# Shaping a nanobody against a four-helix bundle

The target is a four-helix bundle protein from a Gemmatimonadaceae bacterium, and the sequence used here may be just one domain of it. The binding site is mostly helical, bringing together residues from the beginning, middle and end of the chain, along with the adjoining loops.

Target sequence: MADFKKLLVWQKAHATALDAHRIGGRIRGANHSTLRHQIIKSAMSVPANIVEGSGHQSAREFSRFLRMALNSTTELEYQILTAKDLRVLPESGSLTLLSQIIEVRKMIYGLMRYLSSRAAAGEKPENPRATRLN

The binder is a nanobody of 114 residues, whose variable loops, CDR1, CDR2 and CDR3, sit on a supporting framework.

Starting design: QVQLQESGGGLVQAGGSLRLSCAASGSSDSILAGGWYRQAPGKQREFVAISVVKLTLYAGSVKGRFTISRDNAKNTVYLQMNSLEPEDTAVYYCNVLYYSDEYWGQGTQVTVSA

The two are predicted to dock like this:
């Protein structure tokens, strides 16, 4: 199994992305095609950025990709709320997705906080751990 | 509620080794990250090591001597401490990240005699 598949935050983000893709794909009408596309794109970006970040050996690089994943959760939240308010998604499905997005966002933010002060420690000139990048 | 239990501390002569363990209980979910910190008398708690996915980071003072590892099946974080020196004497605290929250253990004493 690829290492990122063992990450709980990725597992939750992946499940959310699949649900958003399924539900967003049900949006009908040519006048909503941009919203449908944006939902699917934002949803897939969350786990993709987590995967990309998890492959780096630097806390700073990992945190940078986690920030991009975090930003994608905000875009997705807006797009789901918009689709709900336009009544092009069912309310129950929208509320379930919003709850999932919030959970994933909290986990991403927790990881970013956990990494932030440790990244500073790894950069000290007399601390070559940052330069032992395997 | 998540609870952490450290073990493996004790008294050891300089040059010796100890293996610290930190077992997380109260949740079946995997930890997202784990780490070790230490506090010597009269000093502030300092970072020792963390493990997040494949990323490991060590304080400069312990590099090459300490190795952090995790067993996700047992929700346990380990710290293998080799070539111990008297300045490693401290209370060692484990720390884990579940979801968005950090949890701390009660600490285990490590004493390295000359």
């Amino acid at each position: 199994m690829a290492d990122f598949k063992k990450l709980l935050v990725w597992q939750k983000a992946h499940a959310t992305a699949l649900d958003a893709h399924r539900i967003g794909g049900r949006i009908r009408g040519a006048n909503h095609s941009t919203l449908r596309h944006q939902i699917i794109k934002s949803a897939m970006s969350v786990p993709a950025n987590i995967v990309e970040g998890s492959g780096h050996q630097s806390a700073r690089e990992f945190s940078r990709f986690l920030r991009m994943a975090l930003n994608s959760t905000t875009e997705l939240e807006y797009q789901i709320l918009t689709a709900k308010d336009l009544r092009v998604l069912p309310e129950s499905g929208s509320l379930t997705l919003l709850s999932q997005i919030i959970e994933v966002r909290k986990m991403i933010y927790g990881l970013m906080r956990y990494l932030s002060s440790r990244a500073a420690a790894g950069e000290k000139p007399e601390n070559p751990r940052a330069t032992r990048l395997n | 509620q998540v609870q952490l239990q450290e073990s493996g501390g004790g008294l050891v002569q300089a040059g010796g080794s100890l293996r610290l363990s930190c077992a997380a209980s109260g949740s079946s979910d995997s930890i997202l990250a784990g780490g070790w910190y230490r506090q010597a008398p009269g000093k502030q708690r300092e970072f020792v090591a963390i493990s997040v996915v494949k990323l490991t980071l060590y304080a400069g003072s312990v590099k090459g001597r300490f190795t952090i590892s995790r067993d996700n099946a047992k929700n346990t974080v380990y710290l293998q401490m080799n070539s111990l020196e008297p300045e490693d004497t401290a209370v060692y605290y484990c720390n884990v990240l579940y979801y968005s929250d950090e949890y701390w253990g009660q600490g285990t004493q490590v004493t390295v005699s000359a």

None of these binders has been made or tested, so every structure and outcome is computed rather than measured. Numbering runs sequentially along each chain and follows no antibody scheme.

In the starting model, CDR1 lies against target L8 and V9, CDR2 reaches the stretch from target S54 to F62, and CDR3 runs along the helix carrying target M107, Y114 and R118. Each round makes one or more changes to the best design so far, called the template.

## 1. Positions 55 and 99

Would you expect L to M at position 55, together with Y to S at position 99, to loosen the binder's hold? Yes, the predicted hold loosens.

In the template, L55 in CDR2 rests on target Q57, S58 and A59, while Y99 in CDR3 lies against target L8, E103 and M107. The variant cannot be placed reliably on the target, so its contacts are unknown. Serine is probably too small to cover the same surface as a tyrosine ring, but either change could be responsible.

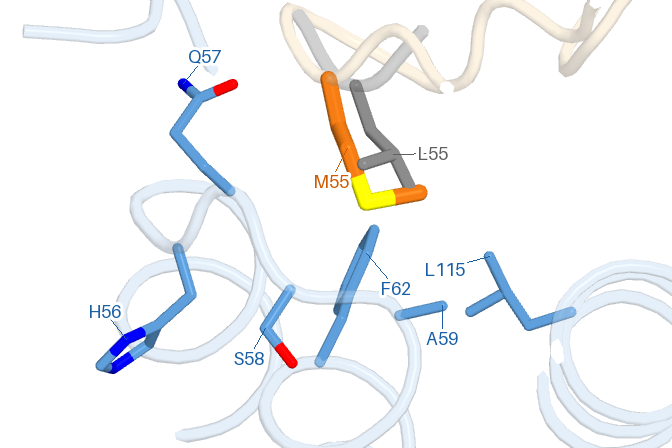
L to M at binder position 55, near target Q57, S58 and A59, with the old side chain in gray, the new one in orange and target residues in blue. Dashes in these pictures mark polar contacts in a single prediction; the text goes by what most predictions agree on, which may be fewer bonds.

## 2. Position 57

What happens to binding when the binder carries L to I at position 57? Predicted binding stays about level, and the template is kept.

This CDR2 leucine only grazes target A59 and R118, and isoleucine just brushes A59. Swapping similar side chains at the rim of the interface seems to matter little.

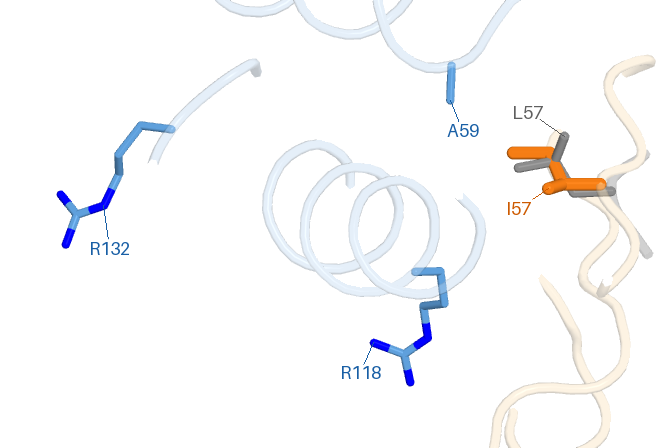
L to I at binder position 57, shown with target A59, R118 and R132.

## 3. Position 100

Would S to A at position 100 make a stronger or a weaker candidate? Stronger, by the prediction, and this variant becomes the template.

Both versions of this CDR3 residue touch target K106 and hydrogen bond through the backbone to target R113. The binder shifts, however: its L32 trades target L8 for K6, its Y98 reaches target L8, and its I50 leaves target Y114. The serine hydroxyl appears dispensable, though the unchanged local contacts do not explain the gain.

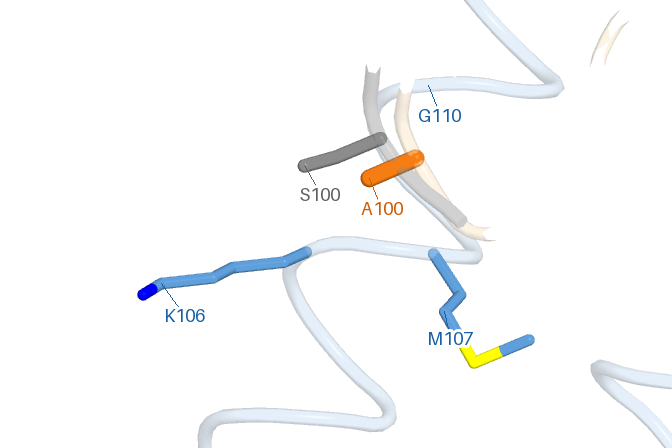
S to A at binder position 100, beside target K106, M107 and G110.

## 4. Position 55

Would you expect L to M at position 55, this time alone, to loosen the hold? Yes, it is predicted to loosen greatly.

Methionine meets the same target residues as leucine: Q57, S58 and A59. The losses are elsewhere, as binder L32 leaves target K6, binder L97 leaves target G110, and the backbone hydrogen bond to target R113 disappears. Perhaps branched leucine seats CDR2 in a way that the longer, more flexible methionine cannot.

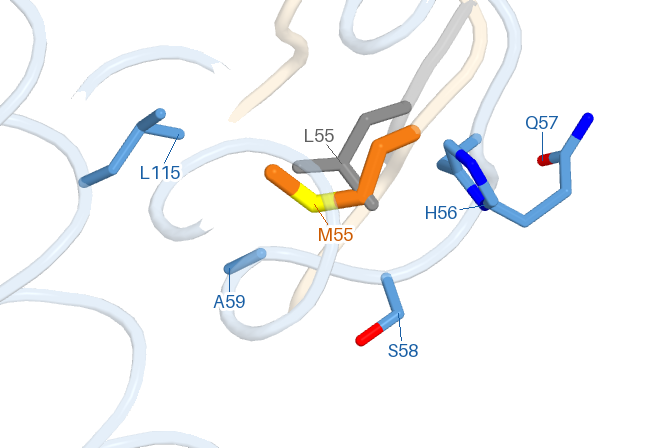
L to M at binder position 55, with target H56 through A59 and L115.

## 5. Positions 57 and 98

How does binding respond to L to M at position 57 plus Y to K at position 98? It deteriorates sharply in the prediction.

Where leucine skims target R118 and A119, methionine settles against A119 and E123. In CDR3, Y98 had been leaning on target L8, and the lysine finds no lasting partner. Binder L32 and I50 pick up contacts, while those with target K6 and R113 are lost. Taking an aromatic ring off the hydrophobic target L8 is a plausible cost, but this round cannot separate the changes.

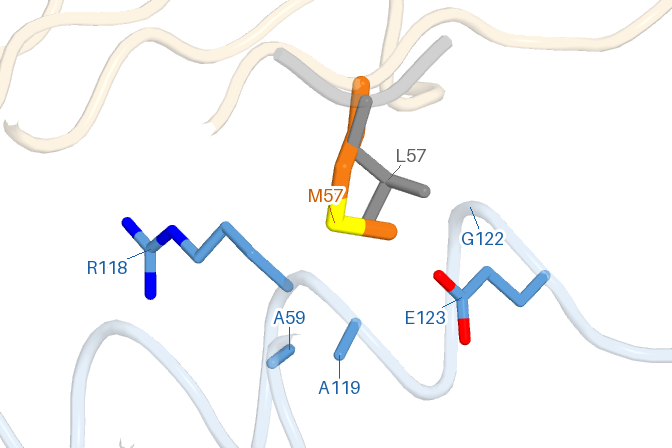
L to M at binder position 57, near target R118, A119 and E123.

## 6. Positions 35, 50 and 57

Is the candidate stronger or weaker with G to R at position 35, I to F at position 50 and L to Q at position 57? Weaker, the prediction suggests.

Binder R35 keeps glycine's backbone hydrogen bond to target Y114, presses against that residue and adds a bond to its backbone. Position 50 moves from target R118 to L115, and binder Q57 remains marginal, just reaching R118. The whole binder shifts, gaining target P125 but giving up contacts with K6, R113 and A121. The larger side chains may win local contacts at the expense of overall fit.

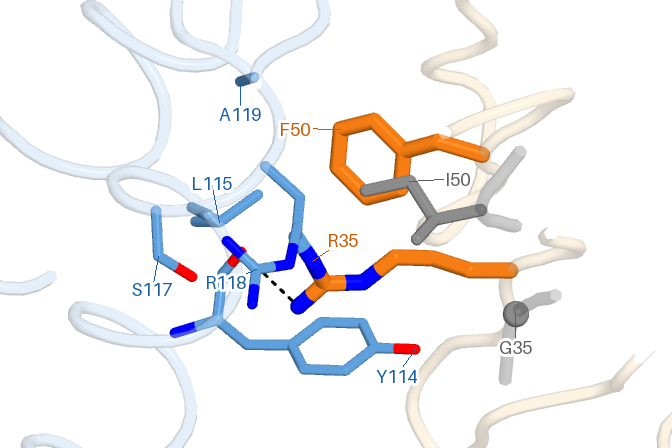
G to R at binder position 35 and I to F at position 50, around target Y114, L115 and R118.

## 7. Positions 35, 50 and 52

Would G to R at position 35, I to Y at position 50 and V to T at position 52 loosen the hold? Yes, the modelled hold is far looser.

The template's G35 bonds to target Y114, its I50 touches target R118, and its V52 nestles among target F62, Y114 and L115. No dependable arrangement emerges for the variant. Crowding at positions 35 and 50 could be to blame, as could threonine's hydroxyl in a hydrophobic patch.

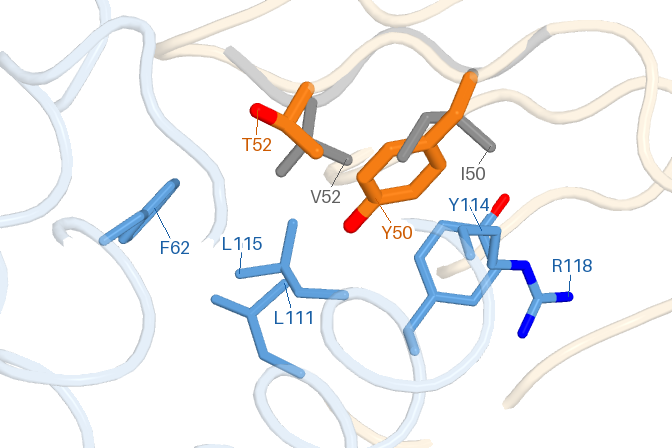
I to Y at binder position 50 and V to T at position 52, overlaid on the template's pose near target F62, Y114, L115 and R118.

## 8. Positions 32, 99 and 100

What happens with L to Q at position 32, Y to N at position 99 and A to I at position 100? Predicted binding falls steeply.

Position 32 moves from target K6 and L7 to L8, adding a hydrogen bond to the backbone of V9. Binder N99 keeps target L8 but loses the tyrosine's contacts with M107 and E103, including a hydrogen bond to the latter. Binder I100 touches target K106 and M107 but no longer bonds to R113. The binder also shifts, shedding contacts with target Y114 and G110, so poorer seating along that helix is a likely explanation.

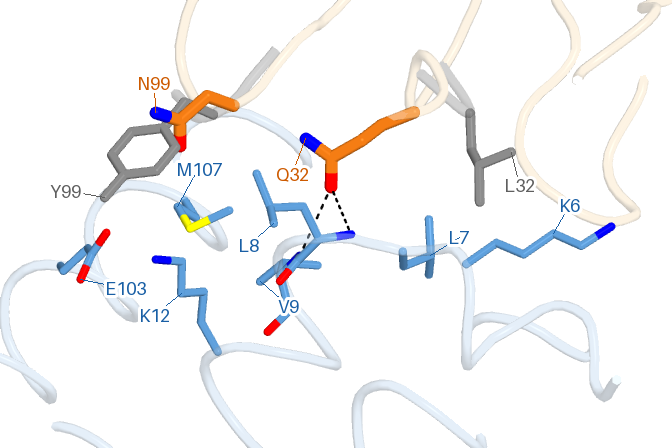
L to Q at binder position 32 and Y to N at position 99, with target L8, V9, E103 and M107.

## 9. Positions 29 and 32

Would D to P at position 29 with L to V at position 32 give a stronger or a weaker candidate? Neither: it is predicted to be about equivalent, so the template stands.

Binder D29 has only a glancing contact with target L8, and proline has no steady one. Valine covers target K6 and L7 as leucine does, so CDR1 seems to give up little. Binder N72 gains target K6, and the backbone bond to target R113 goes without evident cost.

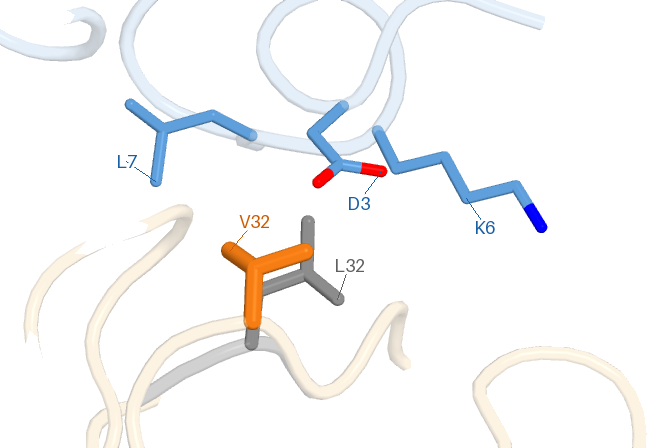
L to V at binder position 32, next to target D3, K6 and L7.

## 10. Position 55

Would you expect L to F at position 55 to loosen the hold? Yes, and by a wide margin in the prediction.

Phenylalanine keeps target Q57, S58 and A59 and also reaches L115. Elsewhere, binder K54 gains target D3, but binder L32 and Y98 come away from target K6 and L8, respectively. Since methionine also fares badly here, this spot appears to need leucine's size and shape, and hydrophobicity alone is not enough.

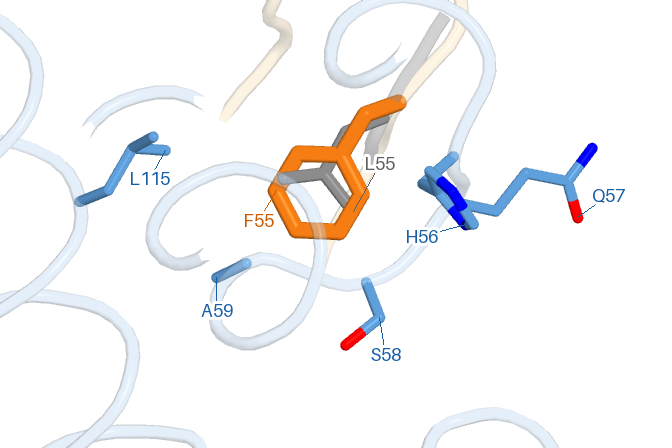
L to F at binder position 55, among target Q57, S58, A59 and L115.

## 11. Positions 55, 98 and 99

What becomes of binding with L to G at position 55, Y to N at position 98 and Y to F at position 99? It is predicted to deteriorate badly.

The modelled complex is too uncertain to show new contacts. Chemically, glycine removes the side chain resting on target Q57 through A59, asparagine removes a ring from target L8, and phenylalanine lacks the hydroxyl to bond with target E103. Any of these could contribute.

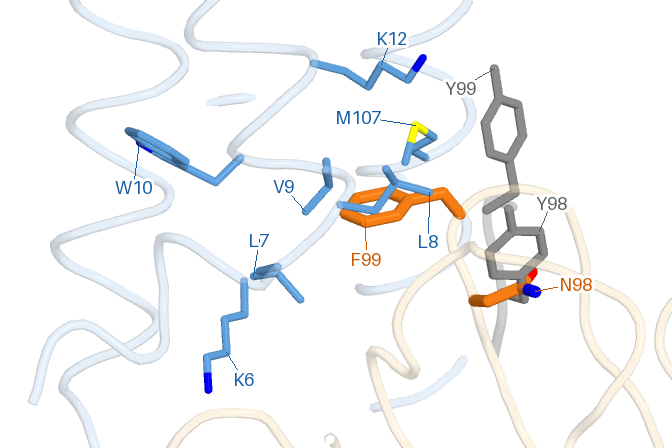
Y to N at binder position 98 and Y to F at position 99, superimposed on the template's pose beside target L8, K12 and M107.

## 12. Position 98

Does Y to R at position 98 make a stronger or a weaker candidate? Much weaker, as computed.

Tyrosine lies on target L8, whereas arginine holds on to nothing consistently. Binder I50 regains target Y114, and the backbone bond to target R113 is lost. Together with the lysine in round 5, this suggests that a flexible, positively charged side chain is a poor substitute for the ring.

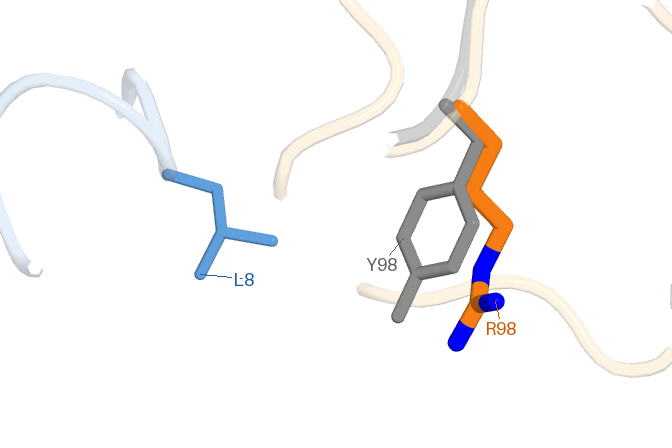
Y to R at binder position 98, shown with target L8.

## 13. Positions 32 and 53

Would you expect L to D at position 32 and V to A at position 53 to loosen the hold? No, the predicted hold tightens, and both changes enter the template.

Binder L32 touches target K6 and L7, while aspartate sits against L7 and L8 and hydrogen bonds to the backbone of L8 and V9. These residues begin a helix, where exposed backbone NH groups often welcome a carboxylate, so the aspartate may act as a helix cap.

Alanine at position 53 keeps target L7 but gives up S54 and F62. Binder D29, I50 and K54 gain contacts, while Y98 leaves target L8 and Y99 loses its bond to target E103. Capping is an appealing explanation, but neither change is tried alone.

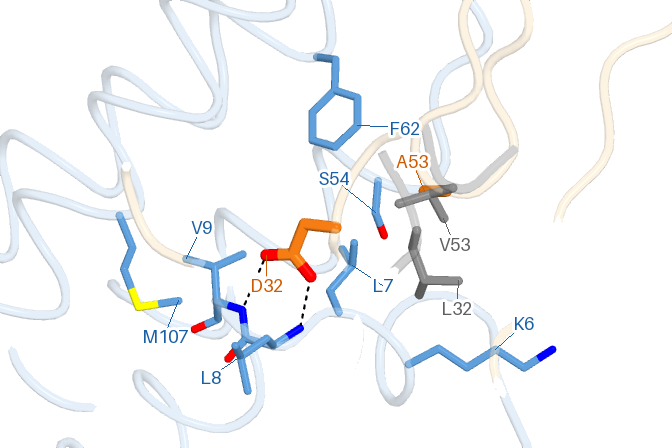
L to D at binder position 32 and V to A at position 53, with target L7, L8, V9, S54 and F62.

## 14. Positions 50 and 57

What happens when the binder carries I to L at position 50 and L to I at position 57? Binding is expected to stay roughly level, and neither change is kept.

Binder I50 lies against target Y114 and R118, whereas leucine only brushes Y114. Position 57 exchanges target A119 for a faint touch on A59, and binder V52 leaves target L115. These thinner contacts do not explain the level result.

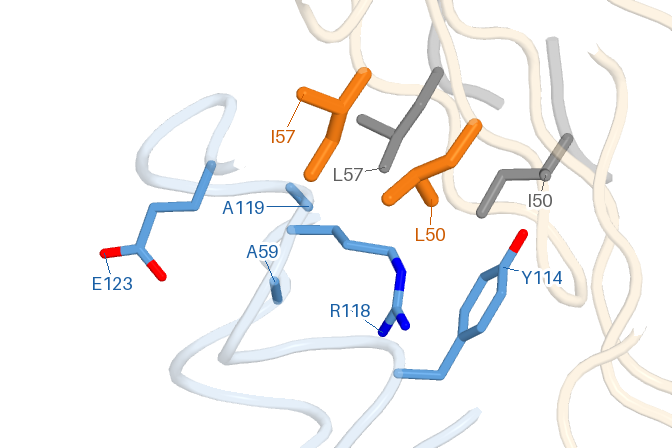
I to L at binder position 50 and L to I at position 57, near target A59, Y114, R118 and A119.

## 15. Positions 95, 97 and 102

Would N to E at position 95, L to W at position 97 and E to T at position 102 strengthen or weaken the candidate? They are predicted to weaken it severely.

All three CDR3 residues touch target Y114 in the template. Binder N95 hydrogen bonds to it, L97 also fits against target G110 and L111, and E102 forms a salt bridge with target R118. The variant has no trustworthy placement. Tryptophan may be too bulky to lie so close to the helix, though its effect is not isolated.

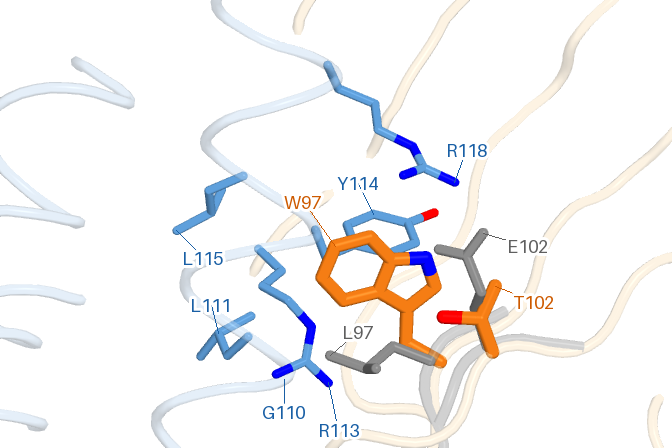
L to W at binder position 97 and E to T at position 102, laid over the template's pose by target G110, L111, Y114 and R118.

## 16. Positions 32, 53 and 99

Should D to P at position 32, A to R at position 53 and Y to R at position 99 loosen the hold? Yes, the prediction has it loosening drastically.

Only the old contacts can guide us, because the variant's position on the target is unresolved. Proline cannot reproduce aspartate's bonds to the backbone of target L8 and V9. Arginines replace a small residue on target L7 and a tyrosine that now touches target L8, K12 and M107 and bonds to K12. Their bulk and positive charge probably suit this hydrophobic, lysine-flanked surface poorly.

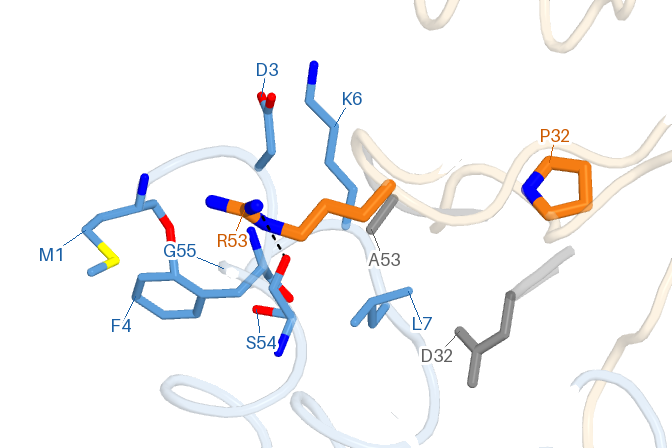
D to P at binder position 32 and A to R at position 53, around target D3, K6, L7 and S54.

## 17. Positions 30, 57 and 102

How does binding fare with S to I at position 30, L to I at position 57 and E to T at position 102? Predicted binding improves, and all three changes are carried forward.

Binder S30 hydrogen bonds to the backbone of target K6, while isoleucine rests against K6 and L8. Position 57 moves from target A119 to A59 and R118. Binder T102 keeps target Y114 but forfeits the salt bridge to R118. As the binder shifts, its Y37 stops bonding to target R118, and its V52 and Y99 lose packing against target L115 and K12, respectively. New hydrophobic contact may outweigh the lost polar bonds, but the credit belongs to the combination.

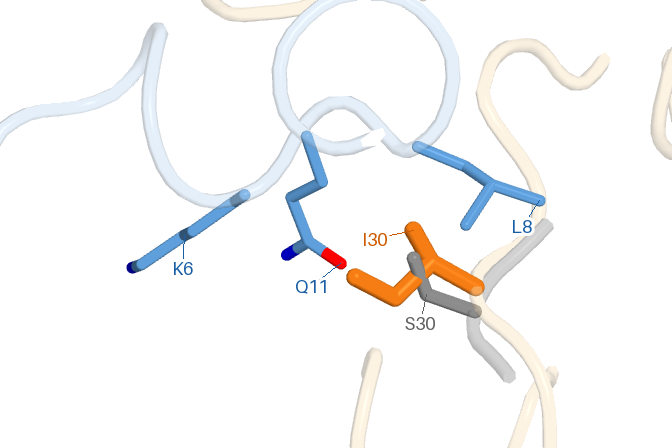
S to I at binder position 30, beside target K6, L8 and Q11.

## The resulting design

The best design is the one from round 17, which has a confidently modelled interface and is predicted to bind far better than the start. It carries S to I at position 30, L to D at position 32, V to A at position 53, L to I at position 57, S to A at position 100 and E to T at position 102.

Final sequence: QVQLQESGGGLVQAGGSLRLSCAASGSSDIIDAGGWYRQAPGKQREFVAISVAKLTIYAGSVKGRFTISRDNAKNTVYLQMNSLEPEDTAVYYCNVLYYADTYWGQGTQVTVSA

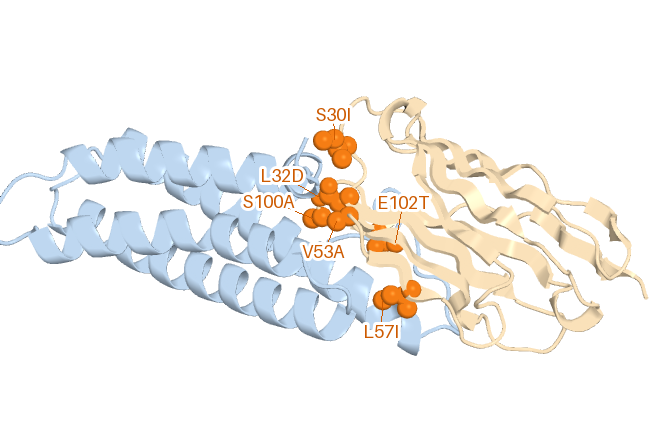
The whole final complex, with the target in pale blue, the binder in pale orange and side chains that differ from the start as orange spheres.

## What this target wants from a binder

The predictions favor an interface centered on target Y114. The binder surrounds it with small residues at positions 33 to 35, hydrophobic I50, V52 and L97, and a hydrogen-bonding N95. Framework Y37 and F47 cover target R118, and binder D101, Y103 and W104 meet the loop beyond that helix.

Around this core, the clearest preferences come from single changes: leucine at position 55 against target Q57 through A59, alanine over serine at position 100, and tyrosine over arginine at position 98, even though Y98 has no steady target contact in the final model. Combined changes favor aspartate at position 32 for the backbone of target L8 and V9, alanine at position 53, and isoleucine at position 30 and tyrosine at position 99 against target L8. Position 57 accepts leucine or isoleucine, and the salt bridge from position 102 appears optional.

The predictions argue against methionine or phenylalanine at position 55 and positive charge at position 98. More tentatively, they discourage adding bulk at positions 35, 50 and 97 or replacing Y99. On this surface, a side chain that reaches further seems to be of little use if it unseats the rest of the binder.